The target was a TIGR02444 family protein from Hyphomicrobiales.

Target sequence: MSPLPAHPAWNFVTRLYAAPDVAPACMRLQRLYDIDVTLMLFCLWRGSVCEAPLAPHLPNLMATAATWRISAVLPIRQTRMWLKAESASDPTMEGLYQRVLTAEIECEQGELLALTQHAEALCEGISEGPFPAVMAANLSGYLHAAGIAPTEADRTDMALILTAARG

Starting nanobody, numbered sequentially along the chain: QVKLQESGGGLVQPGESLTLSCAVSVRSFSFFEMGWYRQAPGKQREMVASIYSPTNIYYLDSVKGRFTVSRDNTKNTVKLQMNSLKPEDTAIYYCNADHILLGLRFNYWGQGTQVTVSS

Predicted starting complex, target first:
């Protein structure tokens, strides 16, 4: 059982990442531009529940995400990768590997929860959604805030992700 | 469809070298942890080497210093350079691609290539 509170954003981003073609599209964008996939998918979730644009709040959200990645997510992922190798030659380490993998996932949940706390304050109450135009604008806005002018290939990947997010 | 294709196996004498190669048909290859595993007759499969990045490389103790894993993210290939081969290195060698994010795992295996080091 996760020690973290349940949140609809987590269900949304995990379902979205699991959708056909979405993970490869996210990975390509991350490889090219070093974007934070959790934050990128969060931007889509926010457009599914809130009509207000996310762009004015992106600097704070990007700083929050960066802090979580640097301080928690990337370090524990490194530890998990090391333990995967150790557990391959020592079966007694398998349990420790699994616990660290679980903690890595929970750090990703923690990052997402921190992002939701900013977003919920900025869009008081649950709006009736989804707002597809806002989802698209939030995704495009995040890429531009990250310094990216999308190429045709980038727009193809963005379209794949948006299509999956709608439904 | 994801496909991993190993090549470079064969029969060699002790002390000789072989290079295994794995061609991977997966989009966004660079985000996969790539690994070489081996399984000798009657033994459990064991990880021989893995590579995520130049600073994230692991080796089985018995091959450390003799084997080198590398990857080329532009060609979607991973290689295992095997030097100073010993009869105990005889096994089927398997390529593995593994990616985990947001609690989701994408894990793929090749069909294997035989390496035989005669005594």
């Amino acid at each position: 059982m996760s020690p973290l509170p349940a949140h609809p954003a987590w269900n949304f981003v995990t379902r979205l990442y699991a959708a056909p073609d979405v993970a490869p599209a996210c990975m390509r964008l991350q490889r090219l531009y070093d974007i934070d996939v959790t934050l990128m998918l969060f931007c889509l979730w926010r457009g599914s529940v809130c009509e207000a644009p996310l762009a004015p709040h992106l600097p704070n959200l990007m700083a929050t995400a960066a802090t979580w990645r640097i301080s928690a997510v990337l370090p524990i992922r490194q530890t998990r990768m090391w333990l995967k190798a150790e557990s391959a030659s020592d079966p007694t380490m398998e349990g420790l590997y699994q616990r660290v993998l679980t903690a890595e996932i929970e750090c990703e949940q923690g990052e997402l929860l921190a992002l939701t706390q900013h977003a919920e304050a900025l869009c008081e109450g649950i709006s009736e959604g989804p707002f597809p135009a806002v989802m698209a604008a939030n995704l495009s806005g995040y890429l531009h805030a990250a310094g990216i002018a999308p190429t045709e290939a980038d727009r193809t990947d963005m379209a794949l992700i948006l299509t999956a997010a709608r439904g | 469809q994801v496909k991993l294709q190993e090549s470079g196996g064969g029969l060699v004498q002790p002390g000789e070298s072989l290079t295994l190669s794995c061609a991977v048909s997966v989009r966004s290859f660079s985000f996969f942890e790539m690994g070489w595993y081996r399984q000798a007759p009657g033994k459990q499969r064991e990880m021989v080497a893995s590579i995520y990045s130049p600073t994230n490389i692991y080796y089985l103790d018995s091959v450390k210093g003799r084997f080198t894993v590398s990857r080329d993210n532009t060609k979607n290939t991973v290689k295992l350079q095997m030097n100073s081969l010993k009869p105990e290195d005889t096994a089927i060698y398997y390529c593995n691609a593994d990616h985990i994010l947001l609690g989701l795992r994408f894990n793929y295996w090749g069909q294997g290539t035989q390496v035989t080091v005669s005594s």

All structures and outcomes described here were predicted by computation, and none came from a binding measurement.

The first candidate carried L102N in the binder's CDR3 and was predicted to be tolerated. Leucine had packed on target W10 and Y17, with a backbone hydrogen bond to E108. Asparagine kept that bond, leaned on target V13 instead, and added hydrogen bonds to T14 and T38. These polar contacts may have offset the lost aromatic packing. The starting design remained the parent.

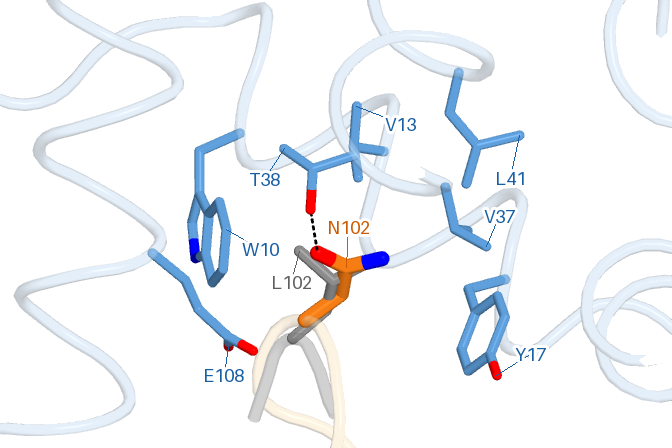
L102N near target W10, V13, Y17, T38 and E108, with the old side chain gray, the new one orange and target residues blue. These views use one predicted model apiece and draw its polar contacts as dashes; the description keeps to bonds found in a majority of the models.

With L101V, also in CDR3, predicted affinity stayed about level. The shorter valine still met target Y17 but no longer reached V37, which suggested that the V37 contact was dispensable. The replacement was not kept.

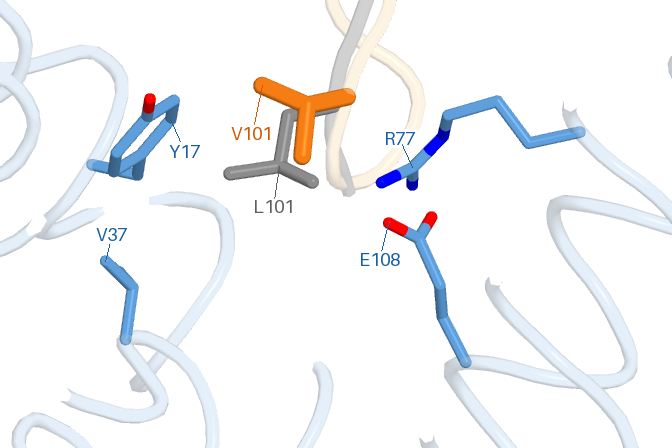
L101V with target Y17, V37, R77 and E108.

L102P was predicted to be severely damaging. No reliable bound structure emerged, so its contacts could not be compared. Proline lacks a backbone NH and restricts loop geometry, either of which could have disrupted the bond to target E108 that leucine and asparagine both made. It was discarded.

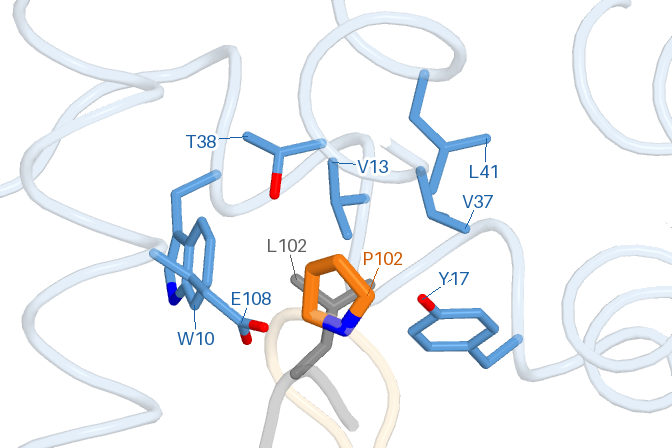
L102P with target W10, Y17, T38 and E108.

D98Q in CDR3 was predicted to be harmless. Aspartate had formed a salt bridge with target K84, whereas neutral glutamine only grazed R80, K84 and Y97. Binder R105 also ceased to sit close to the like-charged K84, perhaps compensating for the lost bridge. The parent stayed as it was.

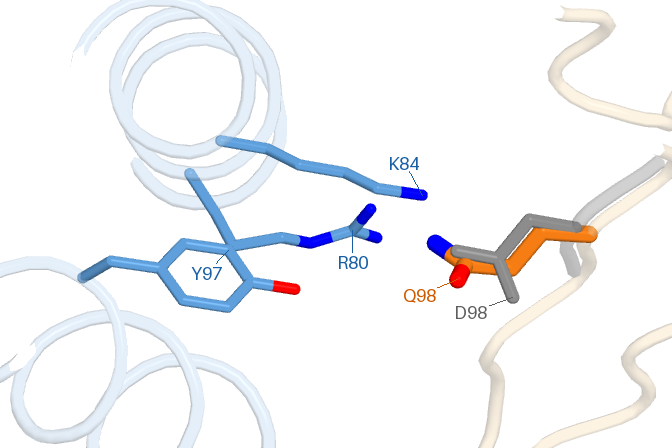
D98Q with target R80, K84 and Y97.

The CDR3 replacement I100T was expected to reduce affinity sharply. Isoleucine had rested against target R80 and L101, both of which the smaller, more polar threonine scarcely reached. Binder E33 also lost its salt bridge to target R80, and framework M47 came away from target K84 and A85. Nonpolar bulk here seemed to help seat this side of the binder, and isoleucine was retained.

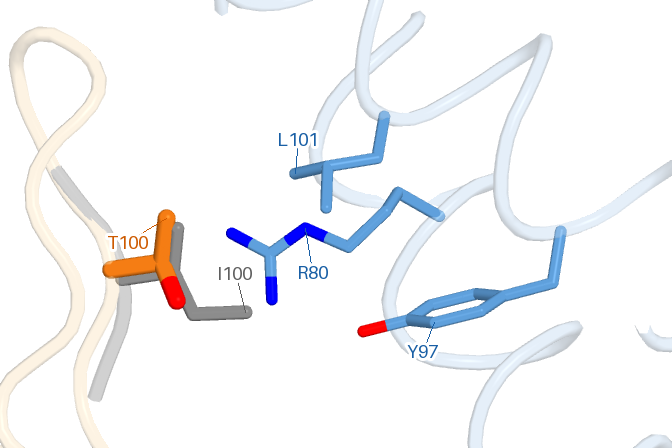
I100T with target R80, Y97 and L101.

Predicted affinity rose with L101R. Arginine preserved the packing on target Y17, exchanged V37 for R77, and added a hydrogen bond to Q30. Its long stem could apparently stand in for leucine while its tip reached a polar partner, outweighing any repulsion from the positive R77. This candidate became the parent.

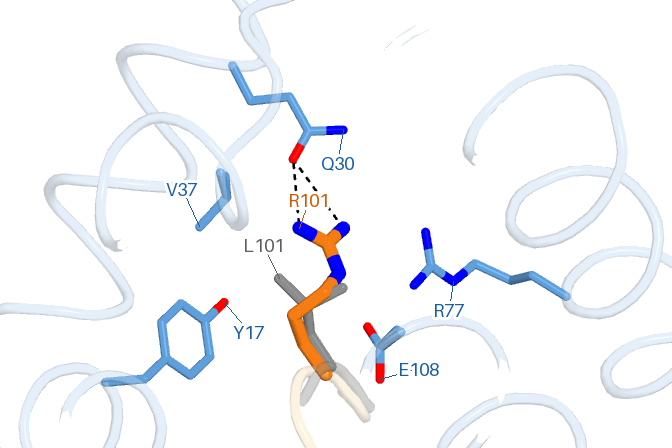
L101R with target Y17, Q30, V37, R77 and E108.

F31L in CDR1 was predicted to be advantageous. Leucine packed on the same target residues as phenylalanine: M27, Q30 and R31. Elsewhere, binder S28 gained packing and a hydrogen bond with target R31, and binder R101 formed a salt bridge with target D36, while some contacts were lost, including the bond from binder H99 to target Y17. The smaller side chain may have let the loops settle differently. F31L was carried forward alongside L101R.

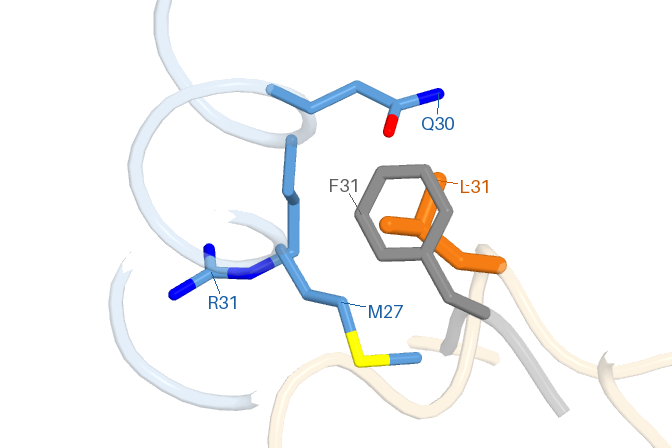
F31L with target M27, Q30 and R31.

S53N in CDR2 left predicted affinity essentially unchanged. Neither serine nor asparagine made a lasting contact with the target, consistent with a position outside the interface. It was not adopted.

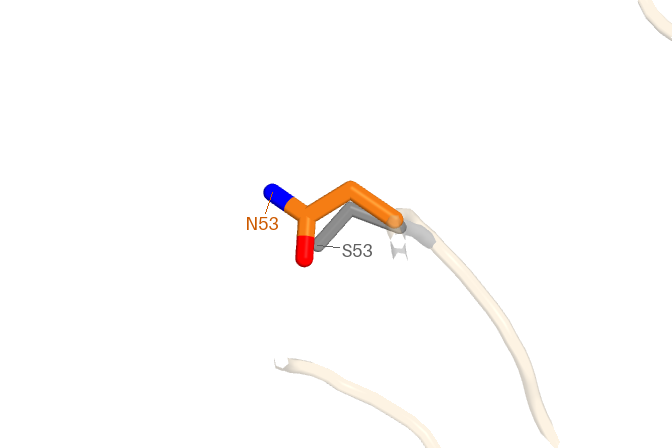
S53N, with no target residue close enough to be drawn.

A candidate combining L31D in CDR1 and Y52H in CDR2 was predicted to bind much more weakly. Of leucine's partners on the target, aspartate kept M27 but lost Q30 and R31. Histidine packed on target M81 as tyrosine had, although binder Y58 lost its own contact there. A short, charged side chain may have suited position 31 poorly, but the two effects could not be separated. Both replacements were dropped.

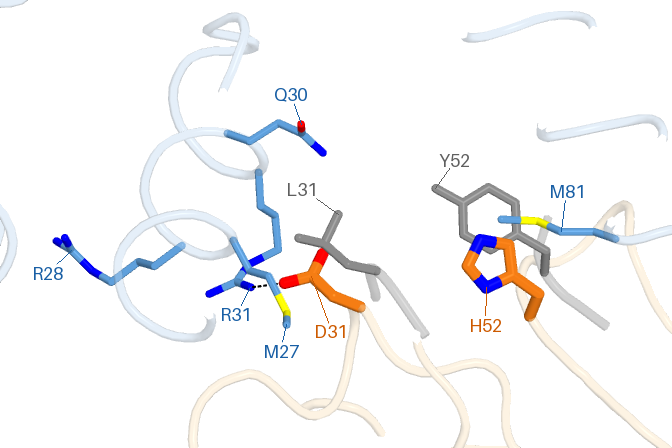
L31D and Y52H with target M27, Q30, R31 and M81.

N56Q in CDR2 was predicted to be tolerated. Asparagine had brushed target Q78, and the longer glutamine brushed both Q78 and M81. Such glancing contacts probably contributed little, and the parent was retained.

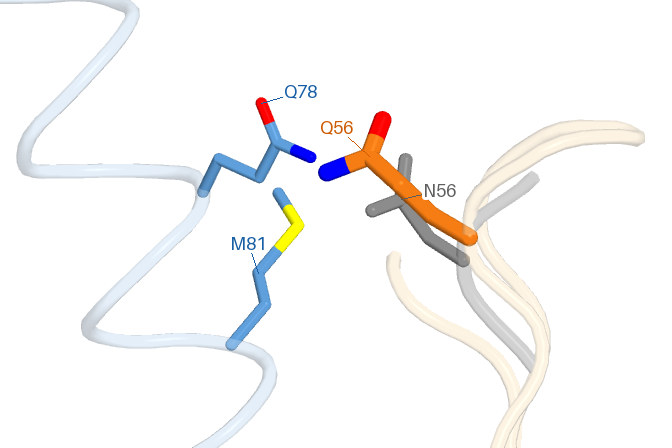
N56Q with target Q78 and M81.

Predicted affinity fell steeply with F32Q in CDR1. Phenylalanine had packed on target M27, but glutamine left it and made only faint contact with M81. Binder S28 also lost its hold on target M27 and R31. An aromatic ring against the methionine seemed to steady CDR1 in a way that a flexible amide could not, so the candidate was set aside.

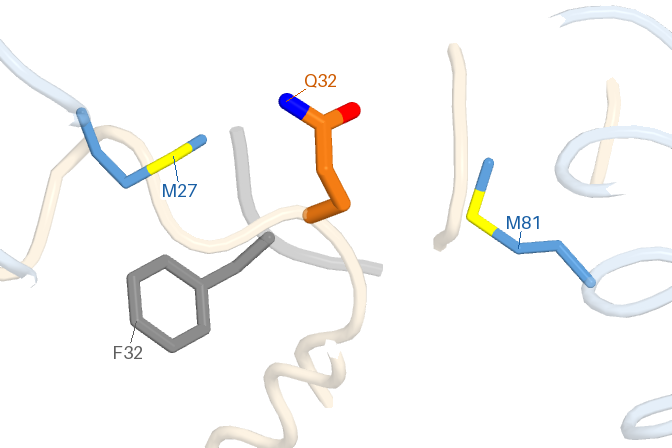
F32Q with target M27 and M81.

Y52I in CDR2 together with G103V in CDR3 was predicted to be very harmful. Isoleucine still packed on target M81. Glycine had only skimmed target I105 and E108, whereas valine packed on W10, T14 and I105. Elsewhere, binder Y58 lost target M81 and binder M47 lost target K84. The loop may have needed glycine's flexibility, or position 52 its ring, but neither replacement was tested alone. Neither was kept.

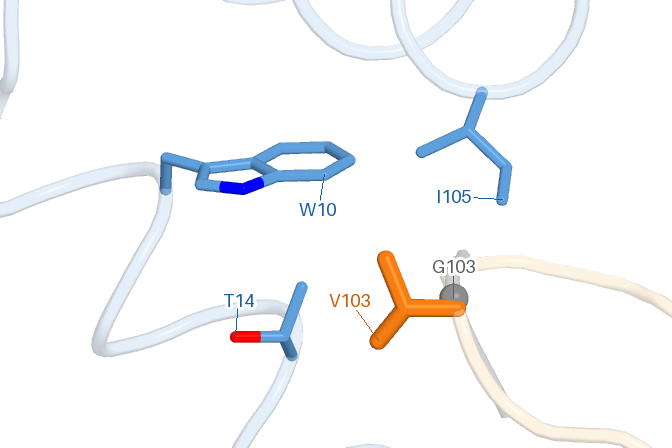
G103V with target W10, T14 and I105.

The L102G candidate was predicted to bind far more weakly than the parent. Glycine preserved the backbone bond to target E108 but gave up leucine's packing on W10, V13, Y17 and E108. Since asparagine had been tolerated earlier, the site appeared to need a side chain to fill it, though not necessarily a hydrophobic one. Leucine stayed.

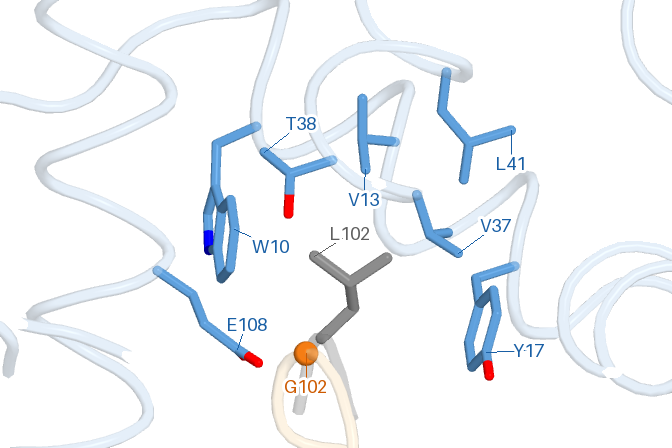
L102G with target W10, V13, Y17 and E108.

H99M in CDR3 was expected to reduce affinity greatly. Methionine packed on target M27 just as histidine had, so the local contacts did not explain the drop. Binder S28 and L31 both lost contact with target R31, hinting at a disturbance that spread to CDR1. The replacement was rejected.

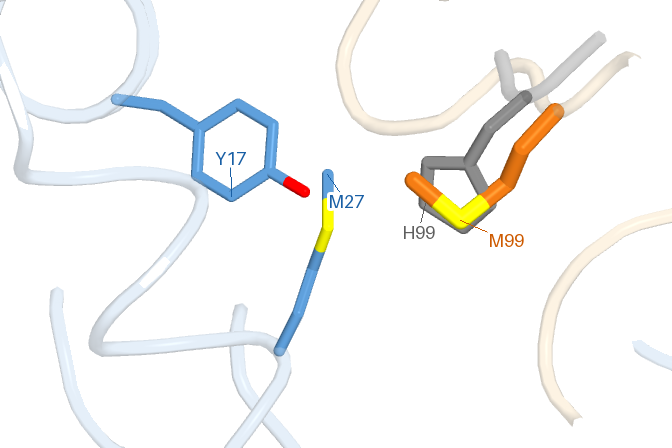
H99M with target Y17 and M27.

The CDR1 pair S28I and F32W was expected to enhance affinity. Serine had packed on target M27 and R31 and hydrogen-bonded to R31 and the R28 backbone. Isoleucine gave up those bonds and packed on all three residues, while tryptophan maintained phenylalanine's contact with M27. Binder H99 regained its bond to target Y17, and binder R101 traded target D36 and T38 for Q30. More nonpolar surface against the methionine and the arginine stems may have helped, although neither replacement could be credited alone. This candidate became the parent.

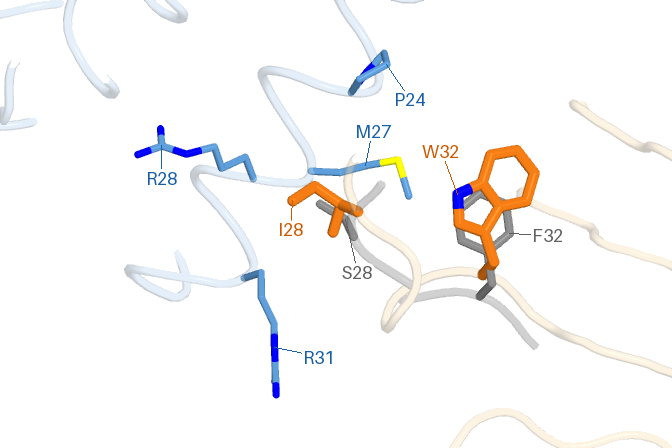
S28I and F32W with target P24, M27, R28 and R31.

H99Y was predicted to be strongly damaging. Tyrosine reproduced histidine's hydrogen bond to target Y17 and its packing on Y17 and M27. However, binder W32 lost target M27, and binder R27 lost its salt bridge to target D157. As with methionine, a longer side chain may have displaced CDR1 while keeping its own contacts. The parent was retained.

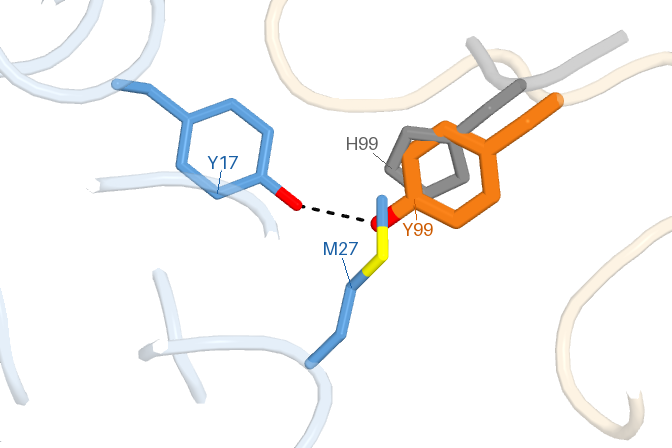
H99Y with target Y17 and M27.

The best design overall carried S28I, F31L, F32W and L101R, and was predicted to bind far more tightly than the start, with a confidently modelled interface.

Final sequence: QVKLQESGGGLVQPGESLTLSCAVSVRIFSLWEMGWYRQAPGKQREMVASIYSPTNIYYLDSVKGRFTVSRDNTKNTVKLQMNSLKPEDTAIYYCNADHIRLGLRFNYWGQGTQVTVSS

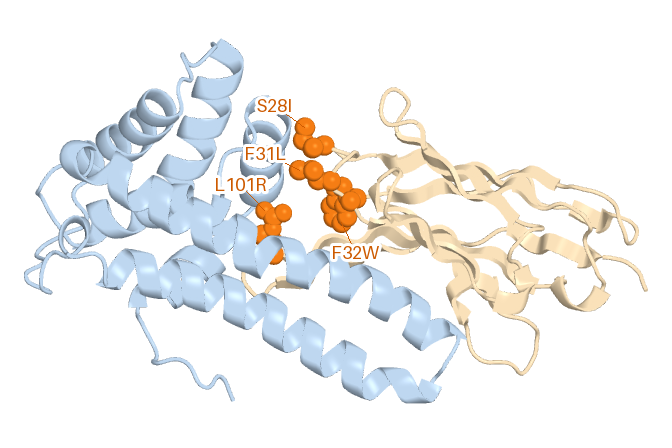
The whole final complex, with the target pale blue, the binder pale orange and the side chains that differ from the start as orange spheres.

For this target, the predictions favored nonpolar CDR1 side chains around target M27 and its neighbours: leucine at binder position 31, an aromatic ring at 32, and isoleucine at 28 when paired with W32. In CDR3 they favored histidine at 99, isoleucine at 100 against target R80 and L101, and arginine at 101 reaching target Y17 and Q30. Position 102 suited leucine or asparagine, with its backbone bonded to target E108. Binder E33, M47, Y52 and Y58 covered the target helix from R80 to A85, though none was tested alone. Binder positions 53, 56 and 98 accepted the polar replacements tried.

The predictions argued against proline or glycine at binder position 102, threonine at 100, glutamine at 32, and methionine or tyrosine at 99, as well as the pairs L31D with Y52H and Y52I with G103V. Keeping or adding local contacts did not ensure a favorable prediction when contacts elsewhere gave way.